The target was a MIP18 family-like domain-containing protein from Betaproteobacteria, and the sequence used may represent a single domain of it. Its site consisted mostly of loops, with a few helical residues, and mixed prolines, methionines and aromatic rings with acidic and small polar side chains.

Target sequence: MTKEAAAASDRSALDEEQVRDVLRQVIDPEVGRDIVSLGLVYRVEVAPGSLVIEMTMTSPACPMGDMIVDDVHAALARVLPDTIGPDIRLVWEPPWNPSMMDEATKQHFGWTPE

The binder was an antibody Fv, with its heavy chain (HC) and light chain (LC) each numbered sequentially as shown.

Starting design: VH: QVQLQESGPGLVKPSETLSLTCTVSGFSLRYGFFHWVRQAPGKGLEWLGVISSGGYTIYNTPFTSRLTISVDTSKNQFSLKLSSVTAADTAVYYCARDLLGVIDHWGQGTLVTVSS VL: EIVLTQSPDFQSVTPKEKVTITCRASQSVSSYLHWYQQKPDQSPKLLIKHASTLDSGIPSRFSGSGSGTDFTLTINSLEAEDAATYYCQQNGGGQYTFGQGTKLEIK

The predicted pose of the binder on its target:
Amino acid sequence: MTKEAAAASDRSALDEEQVRDVLRQVIDPEVGRDIVSLGLVYRVEVAPGSLVIEMTMTSPACPMGDMIVDDVHAALARVLPDTIGPDIRLVWEPPWNPSMMDEATKQHFGWTPE
Amino acid sequence: QVQLQESGPGLVKPSETLSLTCTVSGFSLRYGFFHWVRQAPGKGLEWLGVISSGGYTIYNTPFTSRLTISVDTSKNQFSLKLSSVTAADTAVYYCARDLLGVIDHWGQGTLVTVSS
Amino acid sequence: EIVLTQSPDFQSVTPKEKVTITCRASQSVSSYLHWYQQKPDQSPKLLIKHASTLDSGIPSRFSGSGSGTDFTLTINSLEAEDAATYYCQQNGGGQYTFGQGTKLEIK
């Protein structure tokens, strides 16, 4: 591809779902499932020149929080141009709940909400 | 199915190190978090600390200078060492599994008495 | 440290009555609050997770409610087998802590 085509792609290309697909490469080692399937990715905000990701852990007492954030940075660095530094925020509202997992993951853990 | 079993000496002398092992069956220690909780006779539950399968720990603040929790995934075991014990460390010690941020399975507990 | 204070410390209750146990946190734990039952000479058993979700196999007479700092465990028709000590536990503040416990005895 030409440099002009790559630049145009960068300017218009990333949408929320493409970012979430990258984040599916990030595994929560506590559970052995990706952070998207676990419902840990609350918000992906894509705007010109910026990327904000709000994410959480299964509780604030999770010892792995910093390691998972580092893994998110590493996964995004493979696909983002150097001009975008993603803003990864650990947030605690709303509190995470097992109902936020996708259906396959809920079934894997035997979680049966009402 | 999921079972946790504490083992170790039931009697420890003051100033020595209390050492316990939790053997797990019915799931792999490669996942989840693993806790130690104790209960002095006639008293409430006291959380000591937690370890991930990768060795990351959080300890209850009063114990940070005396407590070591470790994991050996090849043996499906995790362990507790509490140094410089006194009579105040006499308790039933429980190991427990944490999954999805919730302690959902407990061992049967083992009484450790600190006495001369 | 987040302190959990339960009320009452002890209660003698009549079968089939409604029993309410409270747990107050010294600062918000959102919904990271769980309840355990410990019968005499037994290990604790998970009853309620995330403030209000019953664990699998727990009788529907048990319920939990609350968020933030004020939480309640309710037993809606007490049975003799419910004689036990009940603990709340939080992991909303960076460490795990337990309440001091509430002992229920059956008259």

All structures here were computer models, and every effect on binding was predicted from them, not measured.

In the starting model, the backbone of HC Gly32 hydrogen-bonded to that of target Glu30, while HC Phe33 lay against target Glu30, Cys62, Pro63 and Met64. HC Leu100 sat among target Val31, Trp96, Met101 and Phe109. The light chain covered target Ser59 to Ala61 and the region around target Pro95.

The first step, HC I58E in CDR-H2, was predicted to destabilize the complex. Isoleucine had rested on target Pro63, whereas the glutamate variant could not be placed reliably against the target. A proline ring offers nonpolar surface and nothing to compensate a carboxylate for lost water, which may explain the result. The starting sequence remained the working design.

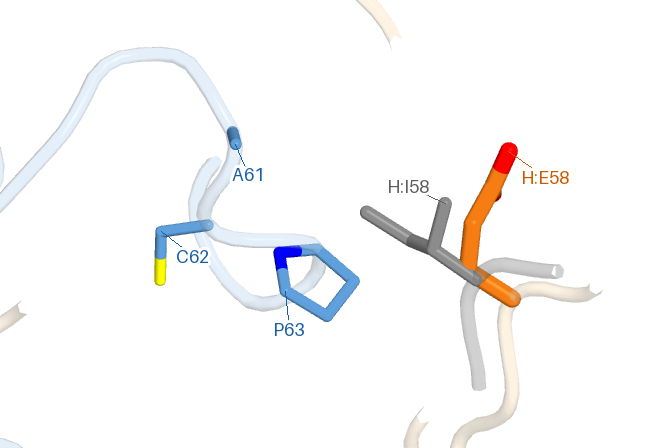
HC I58E is shown with the old side chain in gray, the new one in orange, and target Ala61, Cys62 and Pro63 in blue. Throughout, dashed lines are the polar contacts of just the one model drawn; only those that persist from model to model count as bonds in the text.

Next came HC D98Q in CDR-H3, which was predicted to stabilize the complex greatly. The aspartate had made no consistent contact, but glutamine lay against target Glu30 and hydrogen-bonded to it. The backbone of HC Gly101 also gained a hydrogen bond to that glutamate, and target Pro29 picked up a contact with HC Tyr31 and a backbone hydrogen bond with HC Gly32. Replacing an acid with a longer, neutral amide probably removed repulsion and brought a hydrogen-bond donor within reach. The substitution was carried forward.

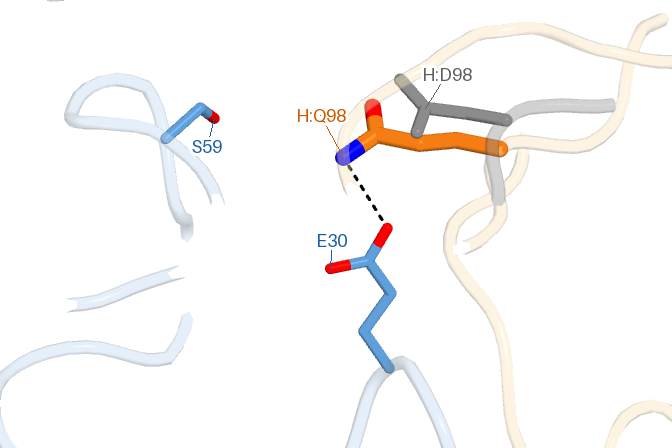
HC D98Q is shown beside target Glu30 and Ser59.

HC Y31V and LC G94D were then made together, and the pair was predicted to stabilize the complex. In CDR-H1, tyrosine had touched target Pro29, Val31 and Gly32, while the smaller valine reached only target Val31. In CDR-L3, position 94 merely grazed target Ala61 as either glycine or aspartate. HC Ile58 gained a contact with target Cys62, and HC Gly32 lost its bond to target Pro29. These changes did not readily explain the gain, and neither substitution could be credited alone. Both entered the working design.

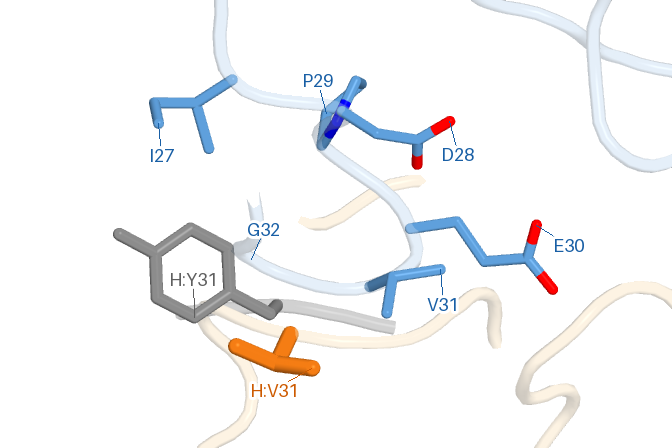
HC Y31V is shown with the target segment from Ile27 to Gly32.

With HC G32R in CDR-H1, the prediction was a less stable complex. Arginine kept the backbone hydrogen bond to target Glu30 and added bonds to the backbones of target Pro29 and Val31. Nearby, HC Phe33 reached target Pro29, and target Val31 exchanged its contact with HC Val31 for one with HC Leu99. Glycine can adopt backbone angles that are costly for other residues, so strain, or the burden of accommodating a long charged side chain, may have outweighed the new bonds. Glycine was retained.

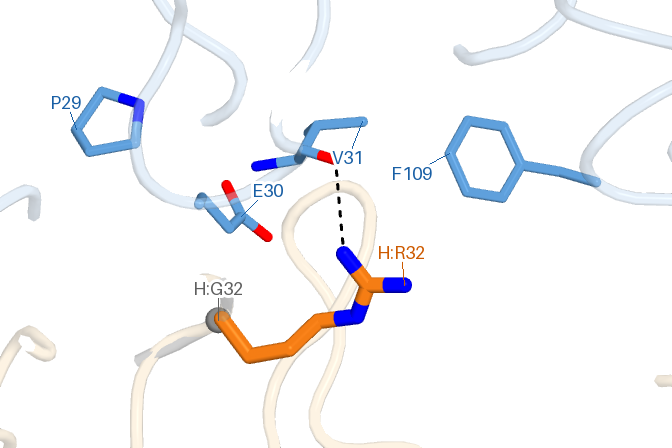
HC G32R appears with target Pro29, Glu30, Val31 and Phe109.

The neighboring substitution, HC F33N, was predicted to destabilize the complex severely. The phenyl ring had spanned two target loops, touching Glu30 on one and Cys62, Pro63 and Met64 on the other. Asparagine kept only target Glu30 and Pro63. HC Ile58 also lost target Cys62 and LC Ser31 lost target Pro95, although HC Gly32 regained its bond to target Pro29 and HC Ser52 met target Pro63. A small amide was probably a poor replacement for a broad ring against these sulfur-containing side chains, and phenylalanine stayed.

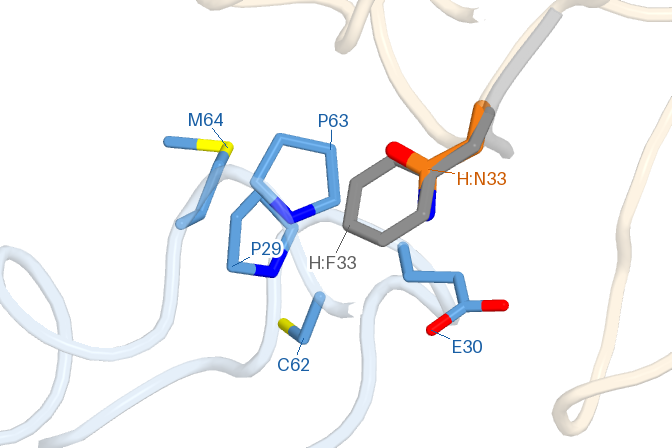
HC F33N is drawn with target Pro29, Glu30, Cys62, Pro63 and Met64.

HC Y56W in CDR-H2 left the predicted stability essentially unchanged. Both rings lay against target Pro63, Met64 and Met67, so the larger indole found no new partner. Tyrosine apparently covered this nonpolar patch adequately, and it was kept.

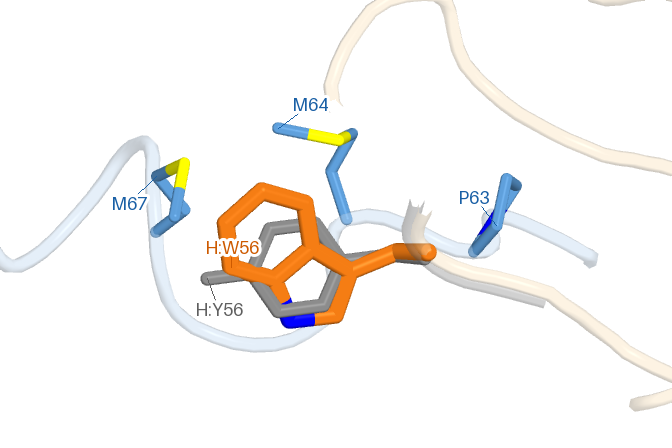
HC Y56W is shown alongside target Pro63, Met64 and Met67.

In CDR-L1, LC S30N was predicted neither to stabilize nor to destabilize the complex appreciably. Like serine, asparagine hydrogen-bonded to target Glu93 and touched target Pro95, and it added a bond to the backbone of target Trp92. An interface hydrogen bond usually replaces one made with water, which may be why this addition brought little. The working design kept serine.

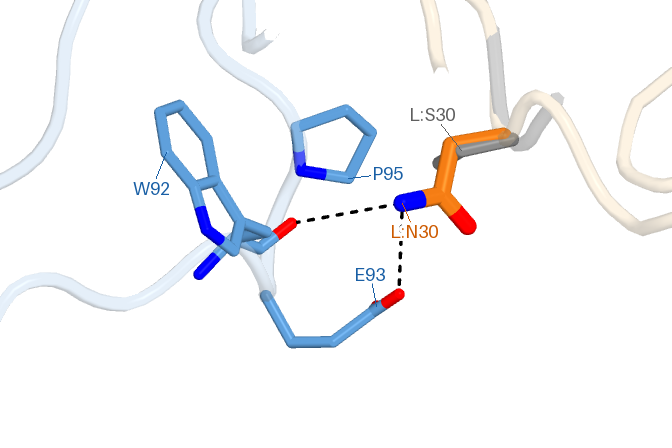
LC S30N appears beside target Trp92, Glu93 and Pro95.

The next step combined HC V31W with HC L100R and was predicted to destabilize the complex greatly. HC Val31 had touched target Val31. HC Leu100, in CDR-H3, had nestled among target Val31, Trp96, Met101 and Phe109 while its backbone bonded to target Glu30. The variant yielded no trustworthy binding geometry, so its contacts were unknown. A charge in that hydrophobic cluster was a plausible cause, but the bulky tryptophan could also have been responsible. Neither substitution was kept.

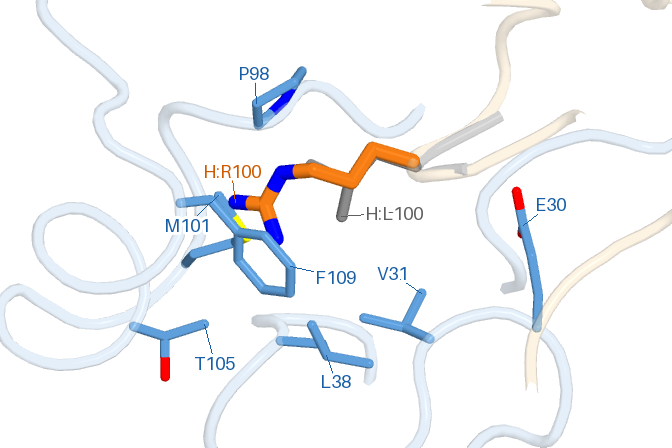
HC L100R, with the variant laid onto the earlier design's pose, is shown among target residues including Glu30, Val31, Met101 and Phe109.

For HC L100Y together with HC G101N, a large destabilization was predicted. In the working design, both positions hydrogen-bonded to target Glu30 through their backbones, but after the change the arrangement of the complex was uncertain. Tyrosine may have been too large for the space leucine occupied, or a side chain at HC position 101 may have disturbed the loop's approach to the glutamate. The paired change could not distinguish these possibilities, and it was discarded.

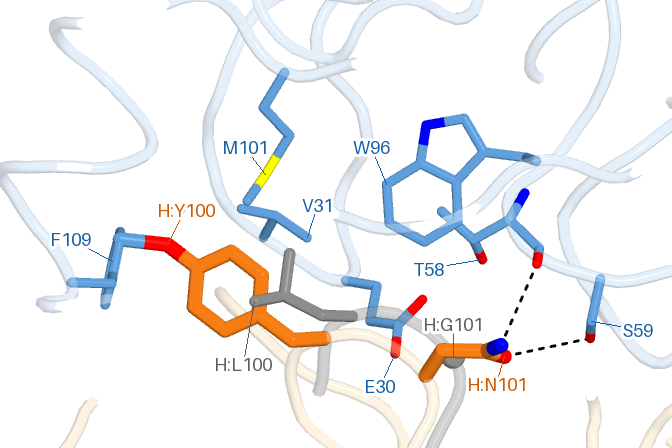
HC L100Y and G101N are drawn with target Glu30, Val31, Thr58, Ser59, Trp96, Met101 and Phe109.

Pairing HC T57V with HC G101H was predicted to make the complex far less stable. The threonine, in CDR-H2, had only brushed target Pro63, whereas the glycine had supplied a backbone bond to target Glu30. Again the model could not settle on a placement. Both variants that replaced HC Gly101 fared badly, suggesting little tolerance for a side chain there, though each carried a second substitution that prevented a firm conclusion. The working design was unchanged.

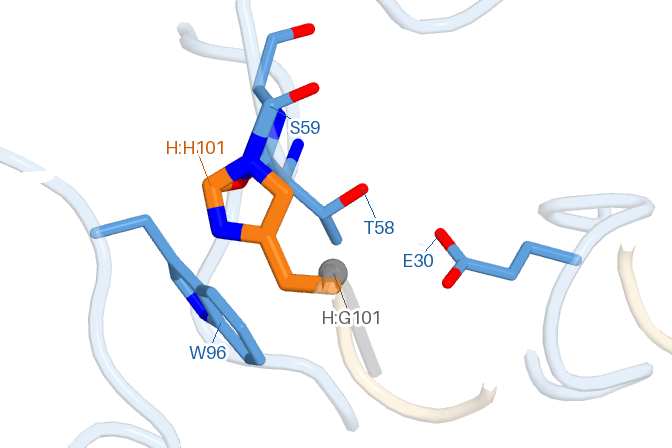
HC G101H is shown with target Glu30, Thr58, Ser59 and Trp96.

LC Y32W in CDR-L1 was predicted to destabilize the complex. Tyrosine had lain against target Ser59, Pro60 and Pro95 and hydrogen-bonded to the backbone of target Trp96. Tryptophan extended the packing to target Thr58 and Trp96 but lacked that bond, and LC Asn91 lost its packing against target Ser59. The extra surface apparently did not repay the loss of a well-placed hydroxyl and the disturbance of a neighbor, so tyrosine remained.

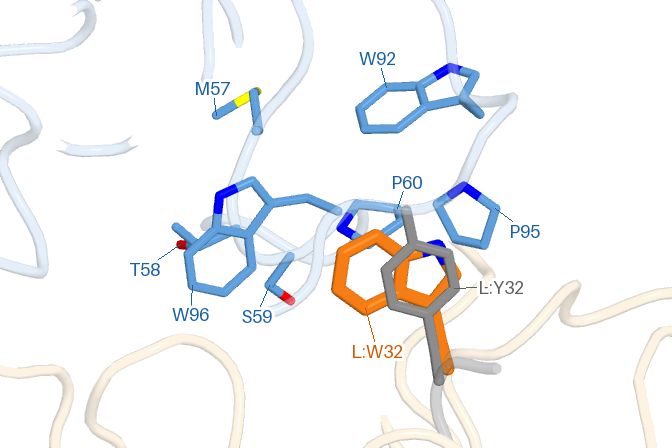
LC Y32W appears with target Met57 to Pro60, Trp92, Pro95 and Trp96.

HC R30G in CDR-H1 made no appreciable difference to predicted stability. Either residue had only a marginal contact with target Pro29, consistent with a peripheral position where the long arginine side chain contributed little. The substitution was not adopted.

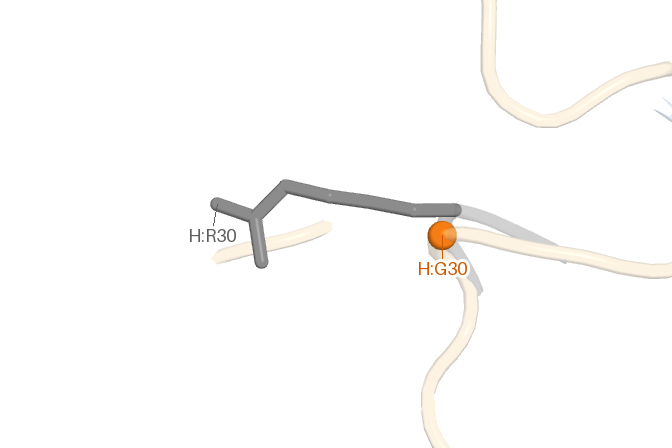
HC R30G is shown with no target residue close enough to be drawn.

Back in CDR-H2, HC I58L was predicted to stabilize the complex. Isoleucine had touched target Cys62 and Pro63, while leucine touched only the proline, so the contacts alone did not account for the gain. Leucine branches one carbon farther from the backbone and may have fitted the proline ring more comfortably. Taken with the glutamate result, this suggested a nonpolar position sensitive to shape. Leucine joined the working design.

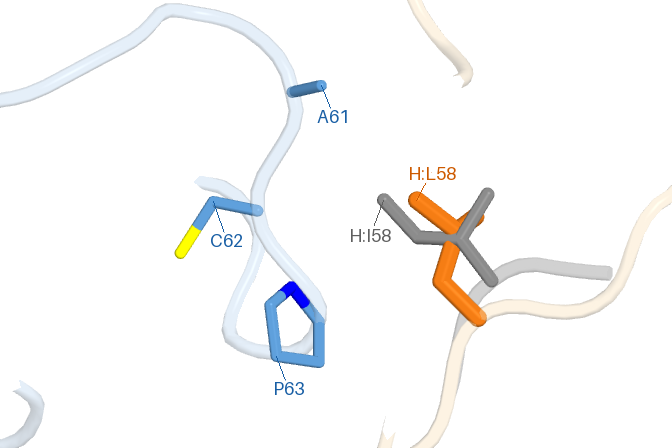
HC I58L is drawn beside target Ala61, Cys62 and Pro63.

The predicted effect of LC Q95F, in CDR-L3, was roughly neutral. Glutamine and phenylalanine each scarcely reached target Ala61, so the added ring seemed to find little surface to cover. Glutamine stayed in place.

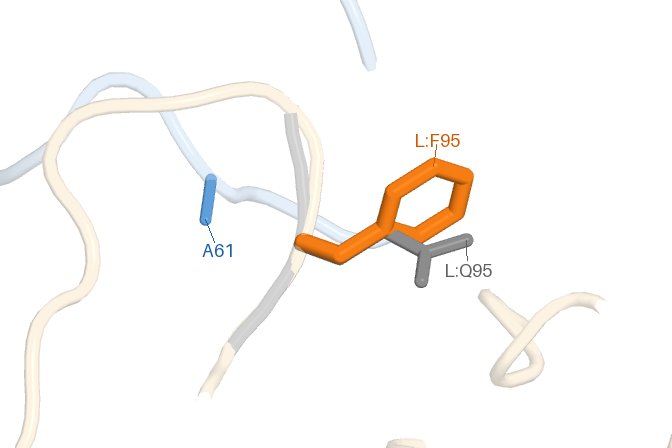
LC Q95F is shown with target Ala61.

In the same loop, LC G92L was predicted to destabilize the complex. Glycine had only skimmed target Pro60, whereas leucine pressed against target Pro60 and Trp92. Target Ser59 gained hydrogen bonds with HC Gln98 and LC Tyr96 but lost its packing with LC Tyr32 and Asn91, and the backbone bond between LC Gly93 and target Ala61 disappeared. Leucine probably made its contacts at the expense of the surrounding fit, and it was not carried forward.

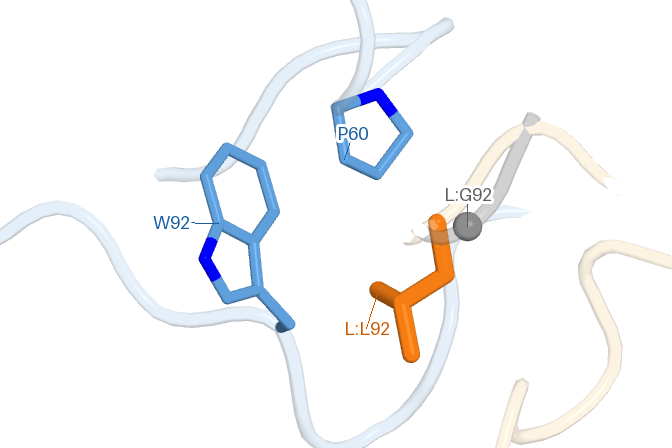
LC G92L appears alongside target Pro60 and Trp92.

The best design overall carried HC Y31V, I58L and D98Q with LC G94D. Its interface was modelled with confidence, and its complex was predicted to be far more stable than the starting one.

Final design: VH: QVQLQESGPGLVKPSETLSLTCTVSGFSLRVGFFHWVRQAPGKGLEWLGVISSGGYTLYNTPFTSRLTISVDTSKNQFSLKLSSVTAADTAVYYCARQLLGVIDHWGQGTLVTVSS VL: EIVLTQSPDFQSVTPKEKVTITCRASQSVSSYLHWYQQKPDQSPKLLIKHASTLDSGIPSRFSGSGSGTDFTLTINSLEAEDAATYYCQQNGGDQYTFGQGTKLEIK

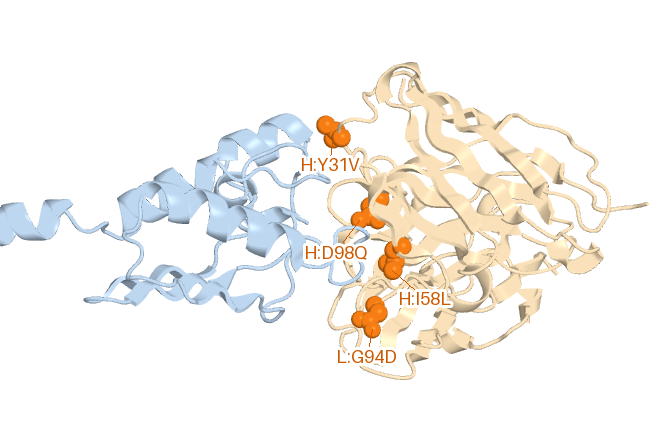
The whole final complex is shown with the target in pale blue, the binder in pale orange, and the side chains that differ from the start as orange spheres.

Taken together, the predictions favored a binder that met target Glu30 with neutral hydrogen-bonding groups: glutamine rather than aspartate at HC position 98, supported by the backbones of HC Gly32, Leu100 and Gly101. Around target Pro63 and Met64 they favored nonpolar cover, with phenylalanine at HC position 33, leucine at 58 and either tyrosine or tryptophan at 56. HC Leu100 appeared suited to the hydrophobic cluster around target Trp96 and Phe109, although it was only ever replaced in paired steps. On the light chain, Tyr32 offered both a ring for target Pro60 and Pro95 and a hydroxyl for the backbone of target Trp96. HC Val31 and LC Asp94 were supported only as a pair.

The predictions argued against an acid at HC position 58, a small polar residue at HC position 33, and bulky replacements for HC Gly32, LC Gly92 and probably HC Gly101. The substitutions tried at HC position 30 and LC positions 30 and 95 mattered little. Additional contacts were not enough to raise predicted stability, particularly when a larger side chain displaced those its neighbors already made.